# A nanobody against a nucleotidyl transferase domain

The target was a polymerase nucleotidyl transferase domain-containing protein from the Bacteroidota/Chlorobiota group, possibly just one domain of it.

Target sequence: MENKEYIKPVELIKEYLAEQGINVSGLFLFGSRARGDNNPDSDYDLMIVVDKDFQQGEKRKLVSKIYKHLIENDSVLNIDLVIKPIEYYNWESQNIGFLSYSVKKEGILV

Starting nanobody: DVQLQASGGGSVQAGGSLRLSCVASQNLNIGWAIGWYRQVPGSQRERVALIWRDVEWYAGSVEGRFTISRDNAKNSIYLQMNNLKPEDSAVYYCRAERRGDYWGQGTQVTVSS

A model of the two together, with the target as the first chain:
């Protein structure tokens, strides 16, 4: 299952968010790579659970800034980012039909 | 295996414009980091622009003058270069990256004063 190429991008993401004063409550690999049924070209699906609420459009802007940071550090691994406030993660992870439910069930803390 | 064909170079007066094109042999979806690099003989290749996940990045020396874009229907990536300066003269290479690296053969841009 384990491919370690995501370690550097994950470290860059954590460092960037820390520099922005954003507390990361959890960062999870999920989807086919976490389950081990991926192919070599599958995305790395990452959920970033943060202790921060967002105004409209603020989350999308943060995601774009994270990708730009990865570009600047030559770390353009095929990563799909999902940012989730901790209170939504906690509620949704208990409810089938939400992505956070699958993440709690099969995600890997990275 | 991805093959890239770069074109659109040429000679232009300072202040002029050129549009570079790069055609890929296969569809390059949003997960591919696609960019333009340039090289003057004797120097290392310099990243000029990159597009990845619809996020655009530009080197400071070209920001505001160059625009990268993609046309998925044509498997094509473009670099619109405006207000060209003699220091922009170089061989321009397109690059596609996802897990491996793929480079075009390059196209010469010459800007005369």
């Amino acid at each position: 299952m384990e491919n370690k190429e995501y370690i550097k991008p994950v470290e860059l993401i954590k460092e960037y968010l820390a520099e922005q004063g954003i507390n990361v409550s959890g960062l999870f690999l999920f989807g086919s790579r976490a389950r081990g049924d991926n192919n070599p070209d599958s995305d790395y699906d990452l959920m970033i659970v943060v202790d921060k609420d967002f105004q409209q459009g603020e989350k999308r802007k943060l995601v774009s800034k994270i990708y730009k940071h990865l570009i600047e550090n030559d770390s353009v691994l095929n990563i799909d980012l999902v940012i989730k406030p901790i209170e939504y993660y906690n509620w949704e992870s208990q409810n089938i039909g939400f992505l956070s439910y699958s993440v709690k069930k099969e995600g890997i803390l990275v | 295996d991805v093959q890239l064909q770069a074109s659109g170079g040429g000679s232009v007066q300072a202040g002029g414009s050129l549009r570079l094109s790069c055609v890929a042999s296969q569809n390059l979806n949003i997960g591919w980091a696609i960019g333009w690099y340039r090289q003057v003989p004797g120097s290392q290749r310099e990243r000029v622009a990159l597009i990845w996940r619809d996020v655009e990045w530009y080197a400071g020396s070209v920001e505001g003058r160059f625009t990268i874009s993609r046309d998925n229907a044509k498997n094509s990536i473009y670099l619109q270069m405006n207000n060209l300066k003699p220091e922009d003269s170089a061989v321009y290479y397109c690059r596609a990256e996802r897990r491996g690296d793929y480079w075009g053969q390059g196209t010469q841009v010459t800007v005369s004063s």

Residues are numbered sequentially along each chain, without an antibody numbering scheme. All structures and binding outcomes here were computed, and none was measured.

The starting nanobody sat across a target helix and nearby loops. Its CDR2 residues L50, W52, V55 and W57 gathered around the helix's I71, while framework R47 paired with target D74. Binder A33 and E97 lay against target loop residue V76. R53 in CDR2 and R98 in CDR3 both formed salt bridges with target D43, and binder R99 reached target E5 and P40.

Each trial mutated the incumbent, the best design up to that point.

## Trial 1

With W52->V, R53->E and R98->Y, predicted binding was far weaker. No reliable pose emerged. Binder W52 had rested on target Y67, L70, I71 and V76, a surface that valine probably could not cover. Both arginines had paired with target D43, which glutamate might repel. Any of these changes could have contributed.

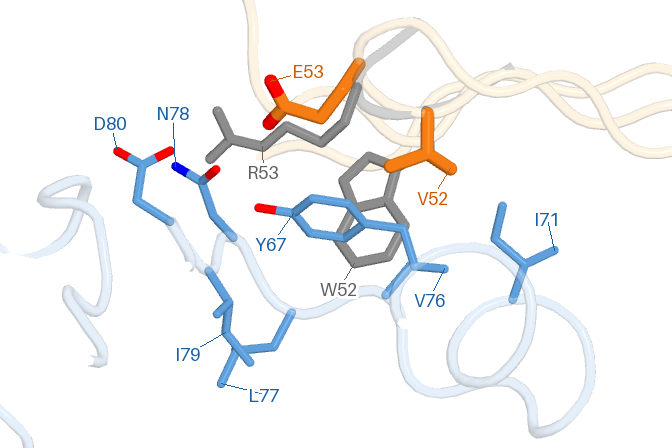
R53->E and W52->V laid onto the earlier design's pose near target Y67, I71 and V76, with old side chains gray, new ones orange and target residues blue. Here and below, any dashes link polar atoms that lie close in one sampled model; some don't hold up in repeat predictions, and the text doesn't count them.

## Trial 2

The variant with A33->S, R53->F and E97->M was predicted to bind much worse, and its placement was uncertain. Binder R53 had hydrogen-bonded to target N78 and the I79 backbone, which a phenylalanine side chain cannot do. The other mutations, in CDR1 and CDR3, altered residues lying against target V76.

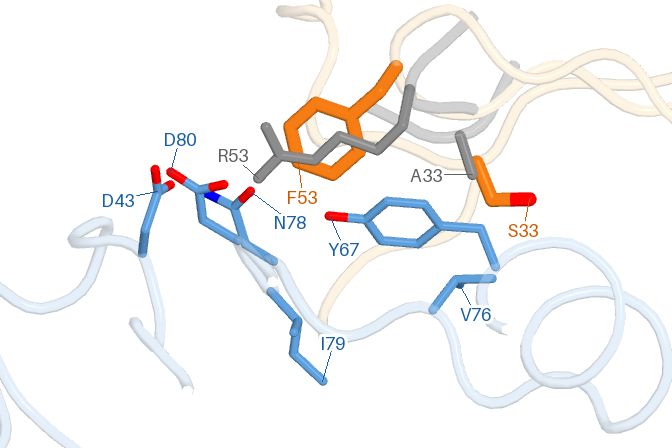
R53->F and A33->S with target D43, Y67, V76 and I79.

## Trial 3

After G31->P, R53->G and E97->Q, computed binding went down sharply. The complex could not be modelled with confidence. Glycine removed the binder side chain that had reached target D43, Y67 and I79. Binder G31 had only grazed target N78, though proline may have constrained CDR1. The glutamine's effect could not be separated.

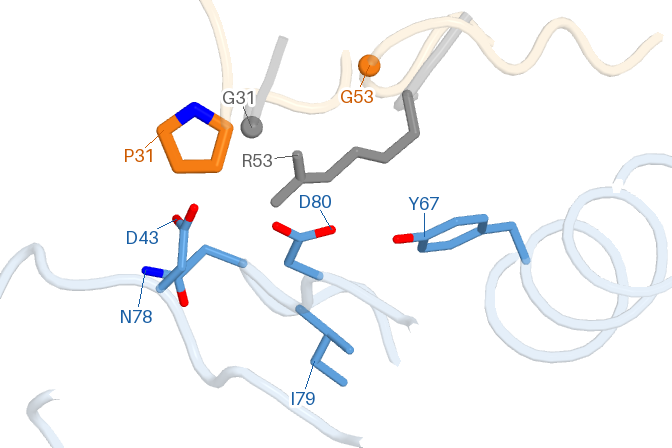
R53->G and G31->P near target D43, Y67, N78 and I79.

## Trial 4

Combining G31->P, W52->F and R53->N gave what was expected to be a much weaker binder. Phenylalanine kept a smaller ring for the hydrophobic patch around target I71, and asparagine kept polarity with less reach and no charge. Without a dependable pose, neither could be judged apart from the proline.

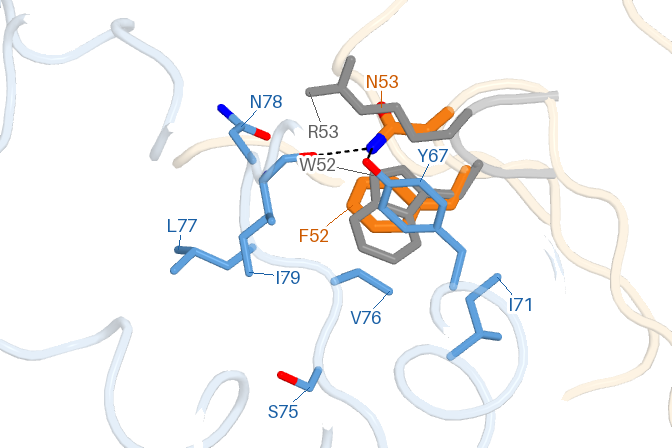
W52->F and R53->N beside target Y67, I71, V76 and N78.

## Trial 5

L50->F, V55->F and R99->Y made predicted binding far weaker. No convincing pose was found. Binder L50 had touched target I71, and V55 had fitted against target S64, K68 and I71, so larger rings may have crowded the helix. Tyrosine also removed the charge that had paired with target E5.

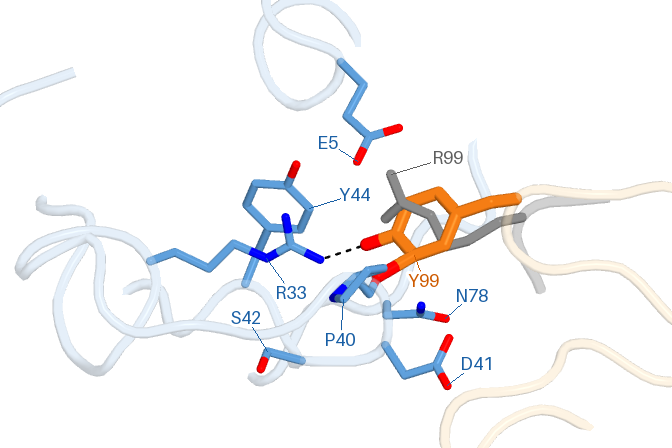
R99->Y among target E5, R33, P40 and D41.

## Trial 6

With L50->Y and R99->K, the nanobody was predicted to bind worse. Its pose was again unreliable. Lysine preserved the positive charge, which attracted target E5 but had sat close to the like-charged target R33. As in trial 5, a ring at binder position 50 may have been too bulky beside target I71, although it was never tested alone.

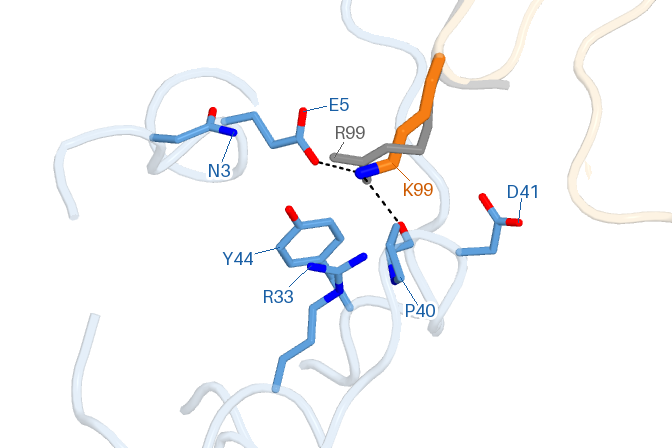
R99->K among target E5, R33, P40 and D41.

## Trial 7

Computed binding went down steeply with R53->T, E56->V and R98->H. The model settled on no trustworthy placement. Binder E56 had only brushed target K68, whereas both arginines had engaged target D43. Threonine may have been too short to replace the bond from binder position 53 to the target I79 backbone.

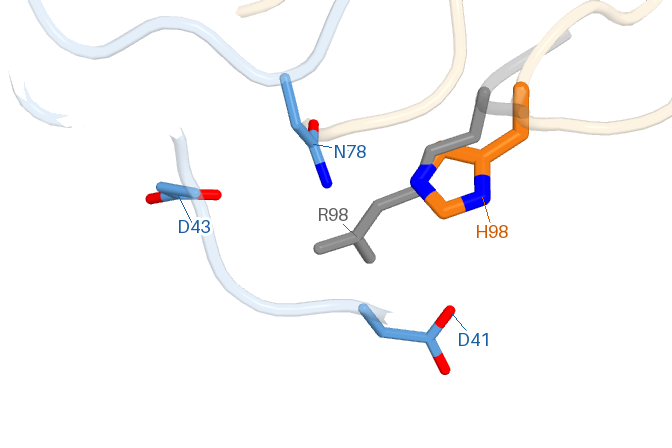
R98->H near target D41, D43 and N78.

## Trial 8

The variant with R53->H, R98->H and R99->A was predicted to bind better, and it became the incumbent. Binder H53 lost the salt bridge to target D43 and the bond to N78, but still packed on Y67, bonded to the I79 backbone and added a hydrogen bond to Y67. Binder H98 held target D43 through a hydrogen bond and stayed against N78, giving up the D41 backbone bond. Binder A99 lay against target D41, without the old contacts to E5 and P40 or the like charge near R33.

Compact histidines may have suited this polar surface better than long, flexible arginines. R98->H had also appeared in trial 7, so it did not guarantee a gain.

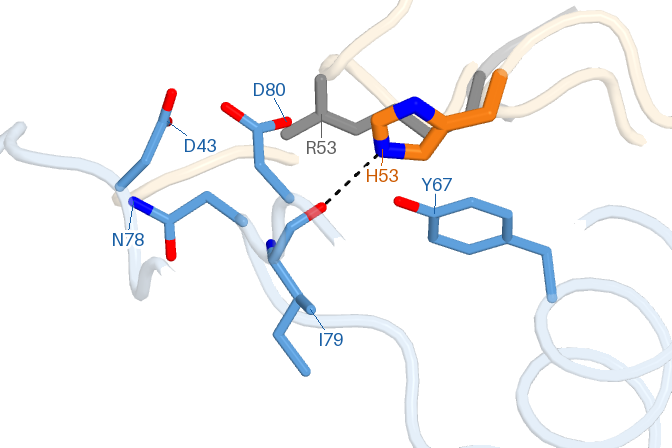
R53->H with target D43, Y67, N78, I79 and D80.

## Trial 9

W52->F, W57->D and E97->D produced a design expected to be a far weaker binder. It had no credible pose. Both binder tryptophans had packed on target I71, so shrinking one and replacing the other with a carboxylate probably undermined that hydrophobic contact. Binder E97 had been only marginally in touch with target V76.

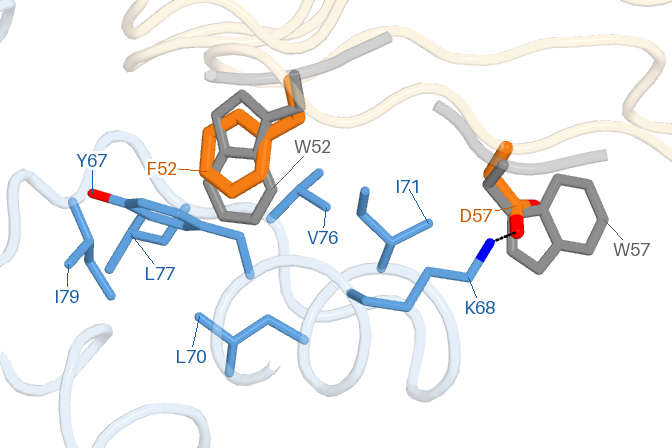
W52->F and W57->D near target Y67, L70, I71 and V76.

## Trial 10

With E97->Q and D101->A, predicted binding was stronger, and both mutations were carried forward. Binder Q97 formed a hydrogen bond to the target V76 backbone. An amide can donate such a bond, while a charged carboxylate cannot. Binder position 101, in CDR3, had no stable contact before or after, but removing negative charge may also have helped near an acidic target surface.

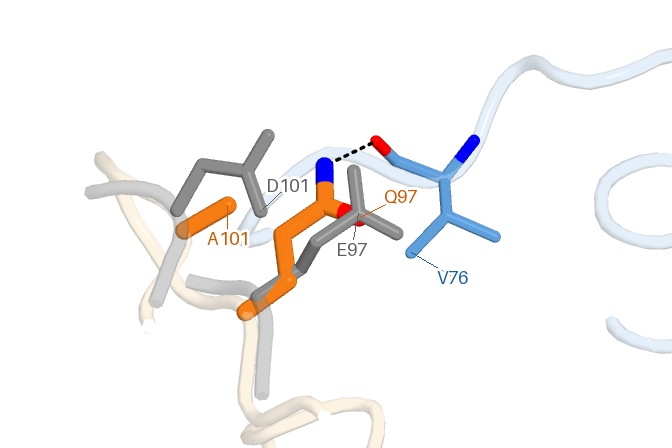
E97->Q and D101->A with target V76.

## Trial 11

After L50->I and Q97->L, computed binding went down a long way. Binder I50 still packed on target I71, while L97 packed on target V76 without the backbone hydrogen bond. New packing of binder A33 on target V76 and binder W57 on target E72 did not compensate. The lost bond was a plausible cause, though isoleucine's different branching could also have mattered.

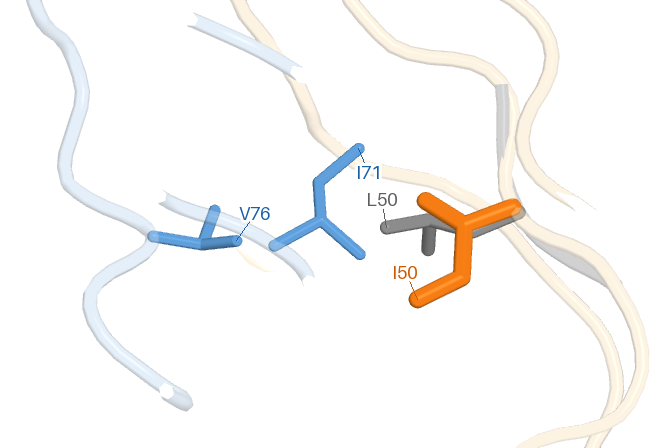
L50->I beside target I71 and V76.

## Trial 12

The nanobody carrying H53->R, V55->Y and H98->M was predicted to bind far worse. Its position on the target was unresolved. Methionine could not replace binder H98's hydrogen bond to target D43, and tyrosine may have been too large where valine had met target S64, Y67 and K68. Arginine also displaced the histidine bonded to target Y67.

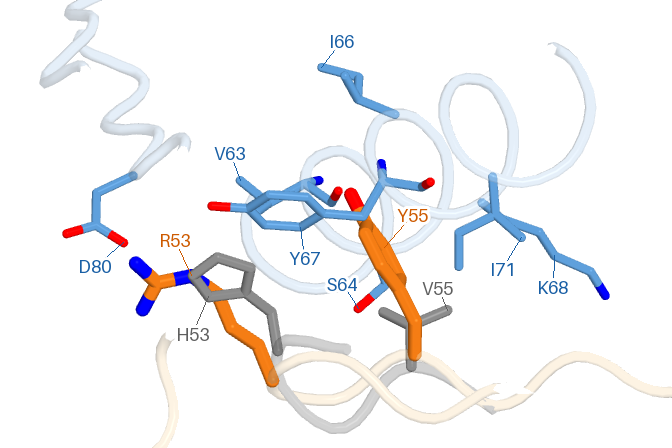
V55->Y and H53->R laid onto the earlier design's pose near target S64, Y67, K68 and D80.

## Trial 13

H53->Y, W57->Y and H98->A gave weaker predicted binding. Binder Y53 still packed on target Y67, but bonded to D80 instead of Y67 and the I79 backbone. Binder Y57 lay against target I71 and E72, and A98 touched target D41 with no bond to D43.

Elsewhere, binder Q97 lost its bond to target V76. Binder D54 gained a salt bridge with target R60, and binder A33 and R47 packed on target V76 and I71, respectively. These gains apparently did not repay the lost hydrogen bonds.

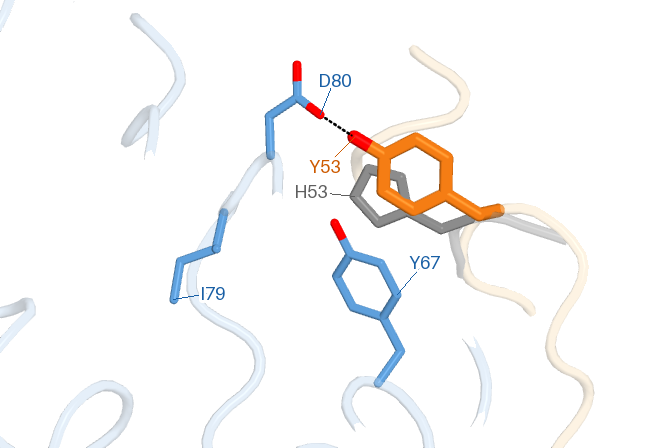
H53->Y with target Y67, I79 and D80.

## Trial 14

With I34->V, D54->G and G100->S, computed binding went up, making this the incumbent. These binder positions, in CDR1, CDR2 and CDR3 respectively, had no lasting contact with the target before or after. The contacts therefore did not explain the gain. Altered loop shape or reduced negative charge were possible reasons.

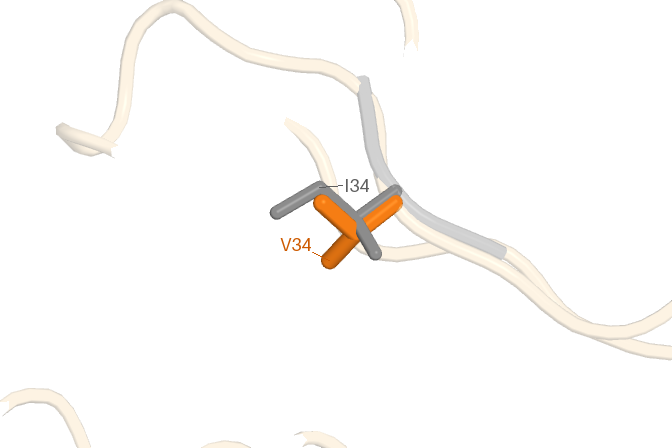
I34->V, with no target residue close enough to be drawn.

## Trial 15

The pair W52->N and H53->I was expected to make a much weaker binder. No firm pose resulted. Asparagine offered little to the hydrophobic patch at target L70, I71 and V76, while isoleucine lacked the polar atoms that had bonded to target Y67 and I79. The pair probably reversed the chemistry those neighbouring sites favored.

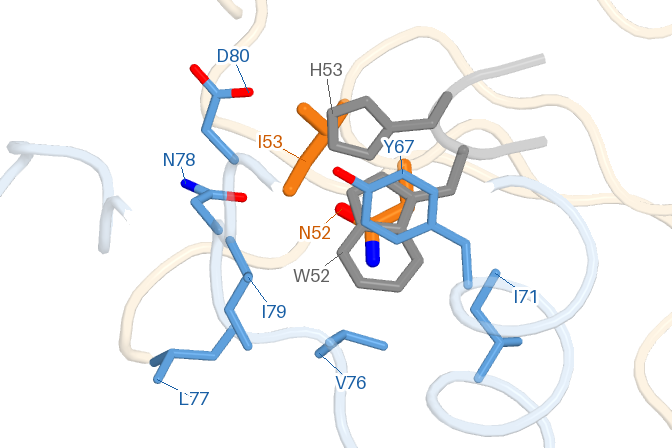
W52->N and H53->I near target Y67, I71, V76 and I79.

## Trial 16

With H53->R, H98->R and A99->R restoring the original arginines, predicted binding was far weaker. Binder R53 formed salt bridges with target D43 and D80 and kept the I79 backbone bond, but lost the hydrogen bond to Y67. Binder R98 paired with target D43, and R99 with target E5, again close to target R33.

This mirrored trial 8. Exposed salt bridges may repay little of the cost of desolvating and ordering arginines, and repulsion from target R33 may have added to that cost.

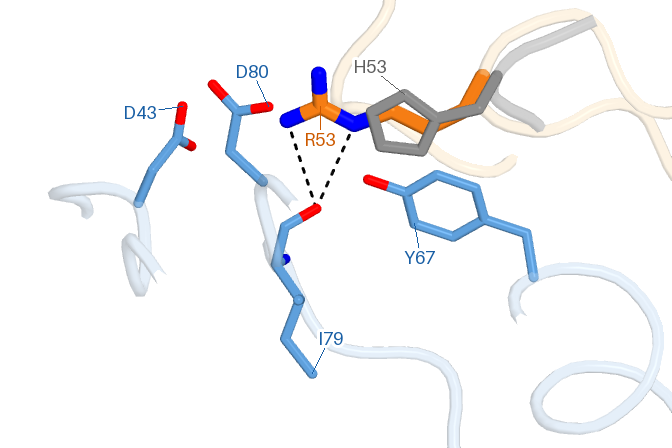
H53->R with target D43, Y67, I79 and D80.

## Trial 17

Following W52->I, H53->M and V55->Q, the design was predicted to bind much worse. It could not be placed reliably. Isoleucine offered less surface than tryptophan to the patch around target I71, and methionine lacked histidine's hydrogen-bond donor. Glutamine put a longer, polar side chain where valine had met the target helix.

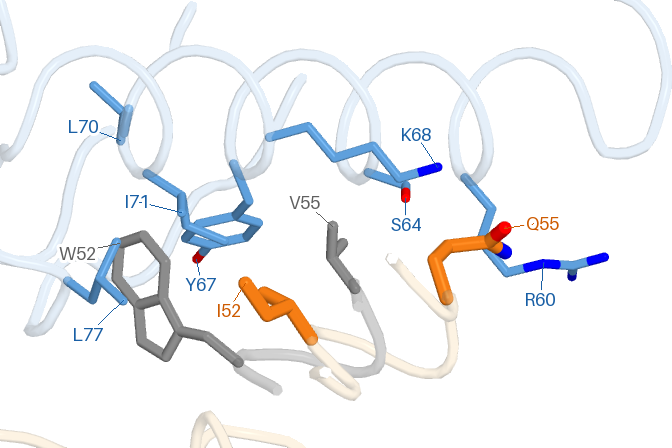
W52->I and V55->Q near target S64, Y67, K68 and I71.

## What the predictions favor

The best design came from trial 14 and retained the mutations of trials 8 and 10. It was predicted to bind far better than the start, with a confidently modelled interface.

Final nanobody: DVQLQASGGGSVQAGGSLRLSCVASQNLNIGWAVGWYRQVPGSQRERVALIWHGVEWYAGSVEGRFTISRDNAKNSIYLQMNNLKPEDSAVYYCRAQHASAYWGQGTQVTVSS

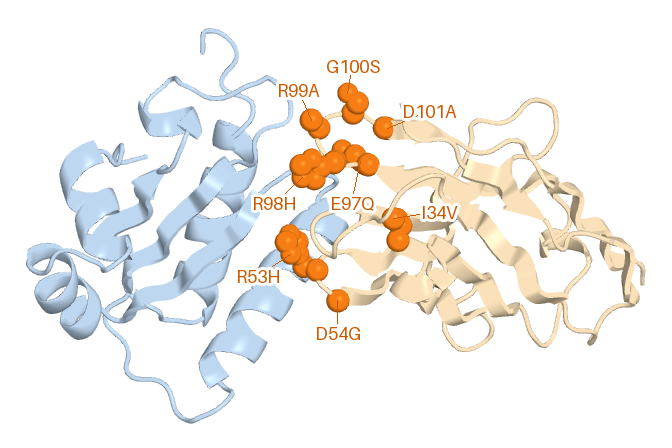
The final complex, with the target pale blue, the binder pale orange and side chains that differ from the start as orange spheres.

The predictions favored hydrophobic packing around target I71. Binder W52 supplied a broad ring across target Y67, L70, I71 and V76, supported by compact L50 and V55 and aromatic W57. Binder R47 stayed paired with target D74 and bonded to the I71 backbone, although it was never varied.

Beside that patch, the predictions favored hydrogen bonds from moderately sized side chains: binder H53 to target Y67 and the I79 backbone, H98 to target D43, and Q97 to the target V76 backbone. A small, neutral A99 lay against target D41. V34, G54, S100 and A101 accompanied gains without steady contacts.

The predictions argued against shrinking binder W52, placing rings at 50 or 55, removing hydrogen-bonding groups at 53, 97 or 98, and putting arginines at 53, 98 and 99 together, despite the acidic target residues nearby. Since every trial combined mutations, these preferences apply more securely to the combinations than to any single residue.